User: What surface of the target does this antibody Fv cover?

Advisor: It covers a helix, a loop rich in basic residues and neighboring strands on the CRISPR-associated endoribonuclease Cas6 from Clostridioides difficile. All binding outcomes here are predicted from modeled target–binder complexes, not measured.

User: These are the sequences.

Target: MHKEHEIKENGVIFKTMSPIIVKNKEGKYLDVEDSNYIECLNYIANLTLESIRGSGLRKPLEFIPLNFKKRVLKEKIRGFKEREFYYINAYAGTFFLKGDMEDLNALYKMGIGYRRTENAGMVDILK

Starting binder: VH: QVQLQQPGAELVKPGASVKLSCKASGYSFDFTLMHWVKQRPGHGLEWIGEIYTYRGTANYNEKIQKKATLTADKSSSTAFMQLSSLTSEDSAVYYCARPVGSHYMGVWGAGTTVTVSS VL: DILLTQSPAILSVSPGERVSFSCRASQSVRLFLHWYQQRTNGSPRLLIKYTTQSVSGIPSRFSGSGSGTDFTLSINSVESEDIANYYCQQSLGDRVTFGSGTKLEIK

Predicted complex (target, then binder):
Amino acid sequence: MHKEHEIKENGVIFKTMSPIIVKNKEGKYLDVEDSNYIECLNYIANLTLESIRGSGLRKPLEFIPLNFKKRVLKEKIRGFKEREFYYINAYAGTFFLKGDMEDLNALYKMGIGYRRTENAGMVDILK
Amino acid sequence: QVQLQQPGAELVKPGASVKLSCKASGYSFDFTLMHWVKQRPGHGLEWIGEIYTYRGTANYNEKIQKKATLTADKSSSTAFMQLSSLTSEDSAVYYCARPVGSHYMGVWGAGTTVTVSS
Amino acid sequence: DILLTQSPAILSVSPGERVSFSCRASQSVRLFLHWYQQRTNGSPRLLIKYTTQSVSGIPSRFSGSGSGTDFTLSINSVESEDIANYYCQQSLGDRVTFGSGTKLEIK
Repeated sequence: MHKEHEIKENGVIFKTMSPIIVKNKEGKYLDVEDSNYIECLNYIANLTLESIRGSGLRKPLEFIPLNFKKRVLKEKIRGFKEREFYYINAYAGTFFLKGDMEDLNALYKMGIGYRRTENAGMVDILK
Repeated sequence: QVQLQQPGAELVKPGASVKLSCKASGYSFDFTLMHWVKQRPGHGLEWIGEIYTYRGTANYNEKIQKKATLTADKSSSTAFMQLSSLTSEDSAVYYCARPVGSHYMGVWGAGTTVTVSS
Repeated sequence: DILLTQSPAILSVSPGERVSFSCRASQSVRLFLHWYQQRTNGSPRLLIKYTTQSVSGIPSRFSGSGSGTDFTLSINSVESEDIANYYCQQSLGDRVTFGSGTKLEIK
């Protein structure tokens, strides 16, 4: 890690470098206005941290959208019918994230939300 | 959808303890806070504390930390507050409340009225 | 802990008037200030979150403004159903605090 910044507070303003994808347990891709968006964001962040460091979030994340806009992604359905598509609600822009400093730093490095291995959910610090 | 169920009333004697319950339904219990708020008759809202249900870790109002103990049972989606060494000053309505994903209290229980009398 | 001071303790207005509730914090809470309504014998309900954000199911006549240490809840045309106590709450500090409340009365 060569990155010059370390988050030293329990809150940070992030800018997305790629759209953030959040879905619920039923597989629905959520809009930021959905009542369970932040809960599901916390769920995937917790799994991300468990996977990487063996322990999940130290405290819940608090999320405030600032300039955070919908970016609908078009996805091809694999393996059944090649020409069918589905659409993914994703969001890009700026937002405030409050939480434990160690959690925030880990998420900064790993990304937020689903499909991080496909480069979704990458963020940079705006302060 | 999201509901918090609390018993309506508890009558207890001075010096006793009581364990209040708050059962959640309609959402995942594991990754949220549950807040507890006290309101004496004719008084405002007093925050008692919060519990992070995933870890079972609590954060308390310092004035009442020795009075209350917060716990949670994930398997039953129920949060608990035990109040000990009760006095008449503990007669109040006790609310549980939870955020919709953060630290504001978007969903409130109906409250449990605790009456401490001999 | 962050002290929230609400003033005045009682507001008395006529139906249809605009009313404003004041909440002042002892130190900056940035945007982490929320407003609740509590009718007699009822549970509190969330009106405004994060200073200005609307809440589903809350009438549009309710709005919030401010930042830092000074915050305002406004009702642009008071209705009789708005008779209640109103509380501010901050969530920036390690511990939540509530304001002392303002009672709204309708003449």

How are the residues labeled?

Advisor: H: and L: mark the binder's heavy and light chains, each numbered sequentially, and target residues have no prefix. Each trial is compared with the parent sequence, the best design so far.

User: What does H:Y54→F in CDR-H2 do?

Advisor: Predicted binding is essentially unchanged, so the parent sequence stays. Removing the hydroxyl ends hydrogen bonds to N46 and E50, while the ring still rests against N46 on the helix. Those bonds appear dispensable.

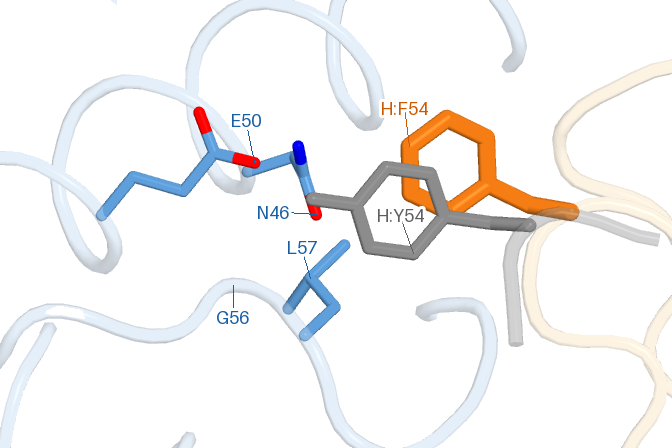
H:Y54→F near N46 and E50, with the old side chain gray, the new one orange and target residues blue. Dashes in these pictures mark polar contacts in a single prediction; the discussion ignores those that don't recur across predictions.

User: And H:T32→F in CDR-H1?

Advisor: The calculation has no real preference, and the substitution is dropped. Threonine only grazes P60, whereas phenylalanine lies against E39, a charged partner that probably offers the ring little.

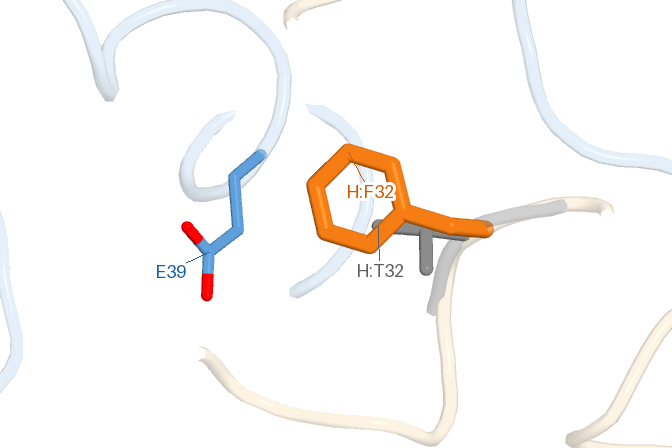
H:T32→F beside E39.

User: What about its neighbor, H:F31→T?

Advisor: Predicted affinity holds level, so phenylalanine stays. Its contact with Y43 and N46 gives way to faint brushes with E39, N42 and P60. Meanwhile H:Y54 meets G56 and H:R55 leans on L57, which may compensate.

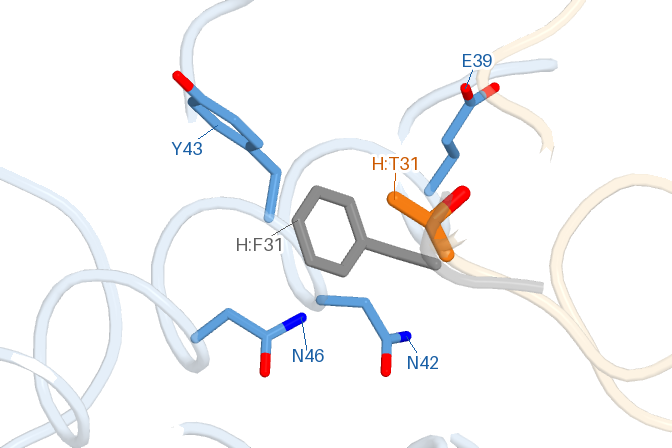
H:F31→T with E39, N42, Y43 and N46.

User: How does H:S102→N in CDR-H3 fare?

Advisor: It is predicted to bind better and becomes the parent sequence. Serine sits against E62, while asparagine only skims I38, F63 and P65. The benefit may be indirect: H:Y104 replaces H:H103 against E62, H:R98 forms a salt bridge with E39, and H:R55 no longer sits close to the like-charged R53.

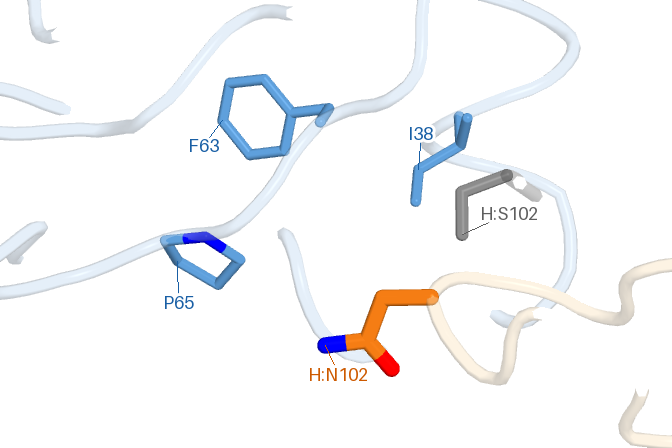
H:S102→N near I38, F63 and P65, with the old binder overlaid on the new pose.

User: What happens with H:F31→W and H:Y52→N together?

Advisor: Predicted binding is far weaker, and both are discarded. In the parent sequence, H:F31 covers N42, Y43 and N46, and H:Y52 lies along R58, K59 and P60. The variant cannot be placed reliably, so its contacts are unknown. Either a bulkier ring at the helix or a missing ring at the loop could be responsible.

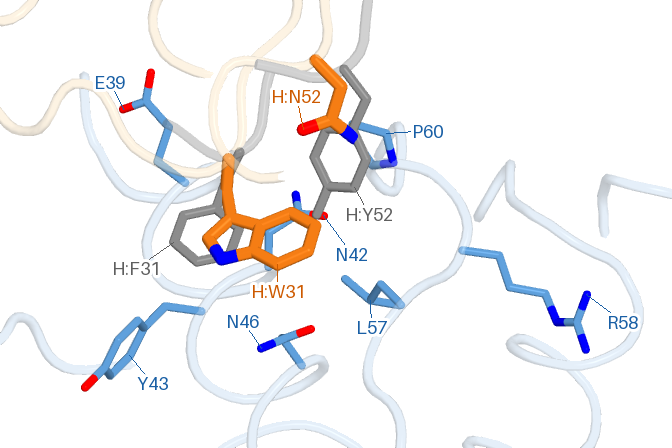
H:F31→W and H:Y52→N with N42, Y43, N46, R58 and P60.

User: What does L:F32→L do in CDR-L1?

Advisor: Predicted affinity is higher, and leucine is carried forward. Phenylalanine touches E62, I64, F96 and K98, whereas leucine keeps to the nonpolar I64 and F96. The smaller side chain may fit this hydrophobic patch without crowding its charged border.

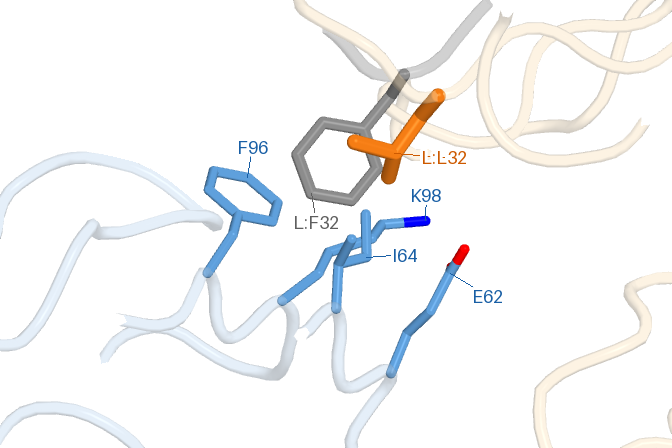
L:F32→L with E62, I64, F96 and K98.

User: And H:G101→F, in CDR-H3?

Advisor: The calculation disfavors it, so glycine stays. The ring reaches S35, I38 and E39, but glycine's backbone hydrogen bond with S35 disappears. E62 also loses its contact with H:Y104 and a hydrogen bond from L:S91, though H:H103 returns to it. The added bulk plausibly displaces the loop.

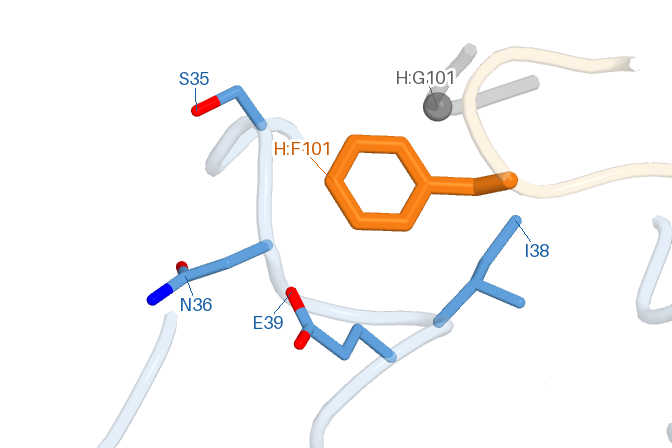
H:G101→F near S35, I38 and E39, with the old binder overlaid on the new pose.

User: What about H:G101→P with L:L32→Y?

Advisor: This pair is predicted to bind much worse and is set aside. No dependable binding arrangement emerges. Proline could distort the backbone that bonds to S35, and tyrosine could crowd leucine's place on I64 and F96, but their effects cannot be separated.

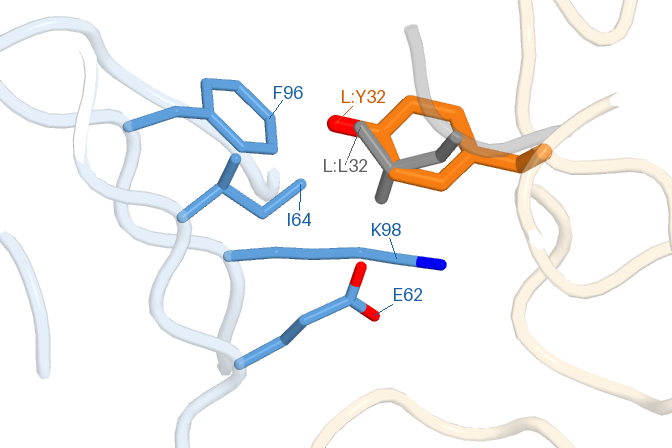
L:L32→Y with E62, I64, F96 and K98.

User: How does H:Y52→F in CDR-H2 compare?

Advisor: Predicted affinity is about the same, and tyrosine remains. Both rings lie along the loop from L57 to P60, suggesting that the hydroxyl contributes little.

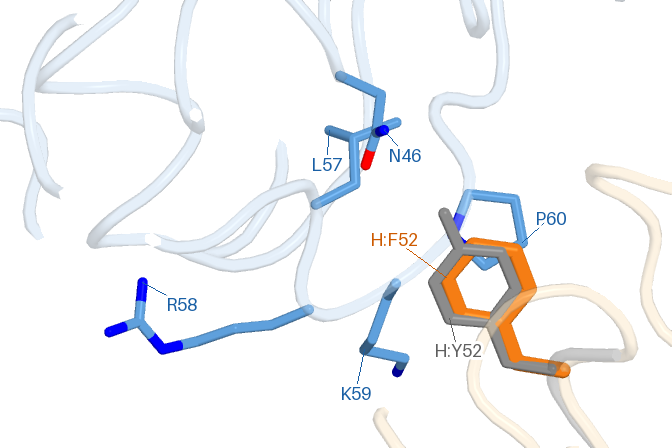
H:Y52→F beside L57, R58, K59 and P60.

User: What does L:Y50→N do in CDR-L2?

Advisor: It makes predicted binding weaker and is not kept. Tyrosine hydrogen-bonds to E62 and rests on both E62 and I64. Asparagine retains only I64, probably being too short to reach the carboxylate, and L:S91 loses its bond to E62 too.

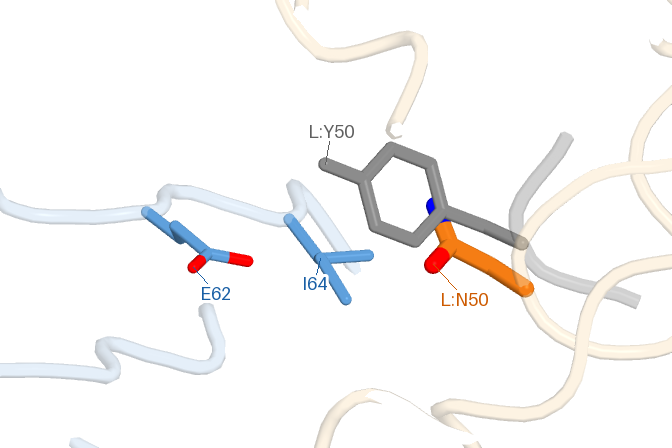
L:Y50→N with E62 and I64.

User: And H:Y54→S?

Advisor: The prediction barely moves, leaving the parent sequence in place. Serine gives up tyrosine's contact with N46 and hydrogen bond to E50 and finds no lasting partner. Even the ring seems optional here.

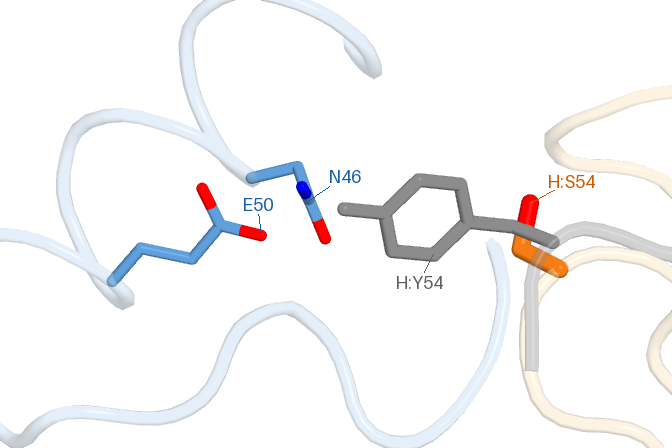
H:Y54→S near N46 and E50.

User: What happens with L:Y50→F?

Advisor: Predicted affinity is lower, so tyrosine stays. Phenylalanine keeps I64 but loses E62, and the bond from L:S91 to E62 again goes. Since neither an amide nor a bare ring replaces tyrosine, this position apparently needs a hydroxyl held out far enough to meet the glutamate.

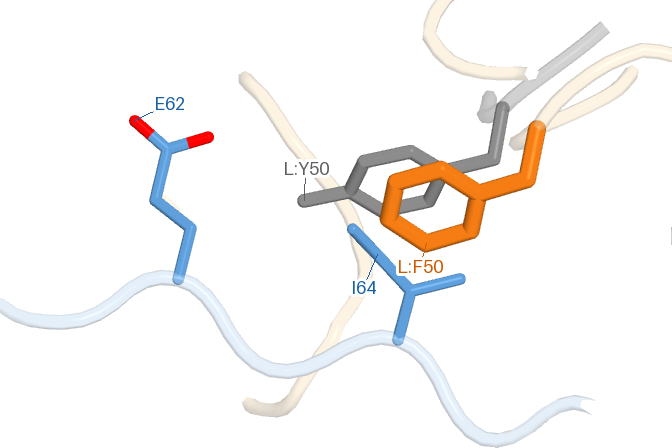
L:Y50→F with E62 and I64.

User: How about H:N102→Y with L:G93→S in CDR-L3?

Advisor: The pair is disfavored by the calculation and dropped. Tyrosine settles against I38 and P65, where asparagine makes only glancing contact nearby, and L:D94 gains a salt bridge with K59. However, serine lacks glycine's backbone hydrogen bond to K98, and the bonds from H:G101 to S35 and L:S91 to E62 vanish. These losses may outweigh the gains, though neither substitution can be singled out.

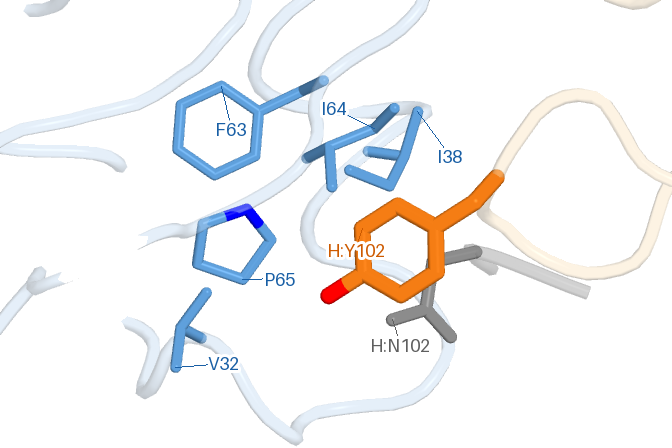
H:N102→Y near I38, F63, I64 and P65.

User: What does L:L31→F do in CDR-L1?

Advisor: Predicted binding is stronger, and this becomes the parent sequence. Leucine hardly reaches L66, while phenylalanine lies on I64 and F96, taking over I64 from L:L32. Better coverage of that hydrophobic patch is the likely reason. The bonds from H:G101 to S35 and L:S91 to E62 are lost here too, so losing them cannot fully explain the earlier setbacks.

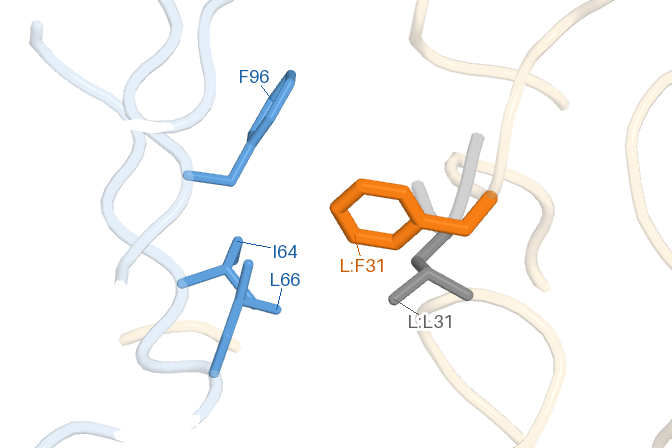
L:L31→F with I64, L66 and F96.

User: And H:F31→Y on the heavy chain?

Advisor: The calculation rates it about equal, so phenylalanine remains. Tyrosine keeps Y43 and N46 but lets go of N42, and its hydroxyl gains no hydrogen bond to the target.

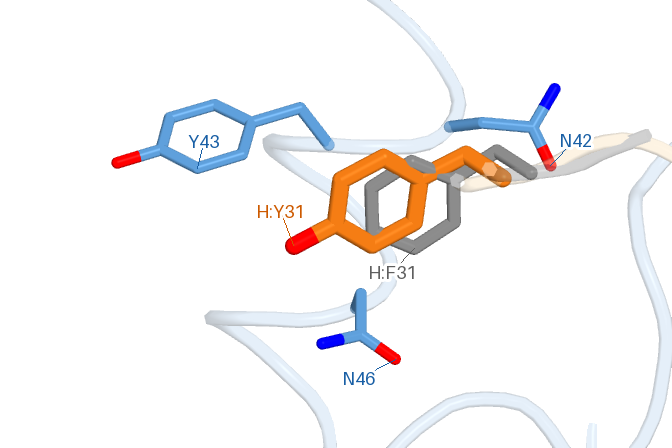
H:F31→Y with N42, Y43 and N46.

User: What about H:Y52→L?

Advisor: It is predicted to bind worse and is discarded. Leucine keeps P60 but loses R58 and K59, and the return of bonds from H:R98 to E39 and L:S91 to E62 does not make up the difference. Since phenylalanine is tolerated, a broad aromatic face seems to suit these long basic side chains and the proline.

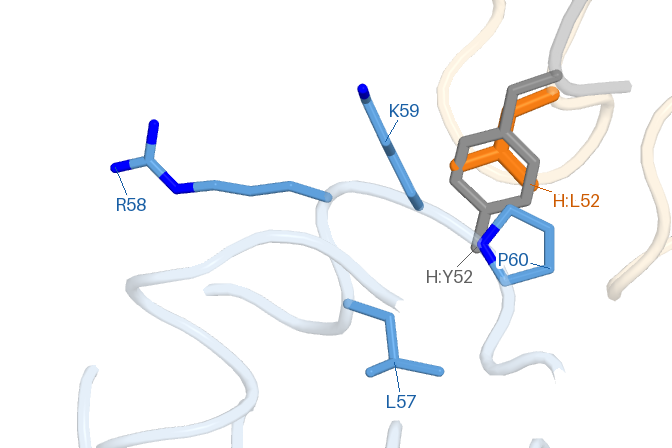
H:Y52→L beside R58, K59 and P60.

User: What happens with H:Y54→S and L:S91→N in CDR-L3?

Advisor: The calculation favors the pair, and both are kept. H:S54 gives up the hydrogen bond to E50. L:N91 preserves the backbone bond to K98 and adds a hydrogen bond to E62, plausibly through its longer reach. H:Y54→S alone is neutral in an earlier parent sequence, which points to asparagine as the source of the gain, although it is never tried alone.

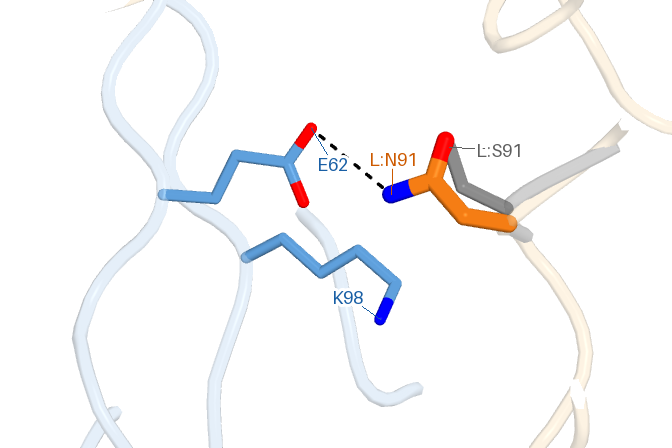
L:S91→N with E62 and K98.

User: Which design is best overall?

Advisor: The one carrying H:Y54→S, H:S102→N, L:L31→F, L:F32→L and L:S91→N. Its predicted binding is far stronger than that of the starting design, and its interface is modeled with confidence.

Final binder: VH: QVQLQQPGAELVKPGASVKLSCKASGYSFDFTLMHWVKQRPGHGLEWIGEIYTSRGTANYNEKIQKKATLTADKSSSTAFMQLSSLTSEDSAVYYCARPVGNHYMGVWGAGTTVTVSS VL: DILLTQSPAILSVSPGERVSFSCRASQSVRFLLHWYQQRTNGSPRLLIKYTTQSVSGIPSRFSGSGSGTDFTLSINSVESEDIANYYCQQNLGDRVTFGSGTKLEIK

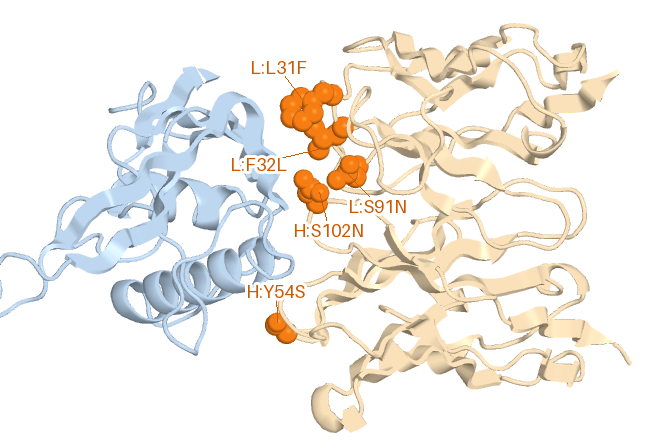
The whole final complex, with the target pale blue, the binder pale orange and side chains that differ from the start as orange spheres.

User: So what does this target want from a binder?

Advisor: On the strands, the predictions favor nonpolar cover for I64 and F96, with phenylalanine at L:31 and the smaller leucine at L:32. Beside that patch, they favor hydrogen-bond donors that reach E62, namely tyrosine at L:50 and probably asparagine at L:91, whose backbone also holds K98. Along R58, K59 and P60, they favor an aromatic ring at H:52. In CDR-H3, glycine at H:101 and asparagine at H:102 are preferred, with H:Y104 against E62.

The final model also has H:R55 bonding to the backbone of G56 and L57, L:R30 pairing with E9, and H:S28 bonding to E39, though no trial varies them. Positions facing the helix are more forgiving: H:31, H:32 and H:54 accept the single substitutions tried with little predicted change.

The predictions argue against removing the hydroxyl at L:50, giving up the ring at H:52 or putting a bulky side chain at H:101.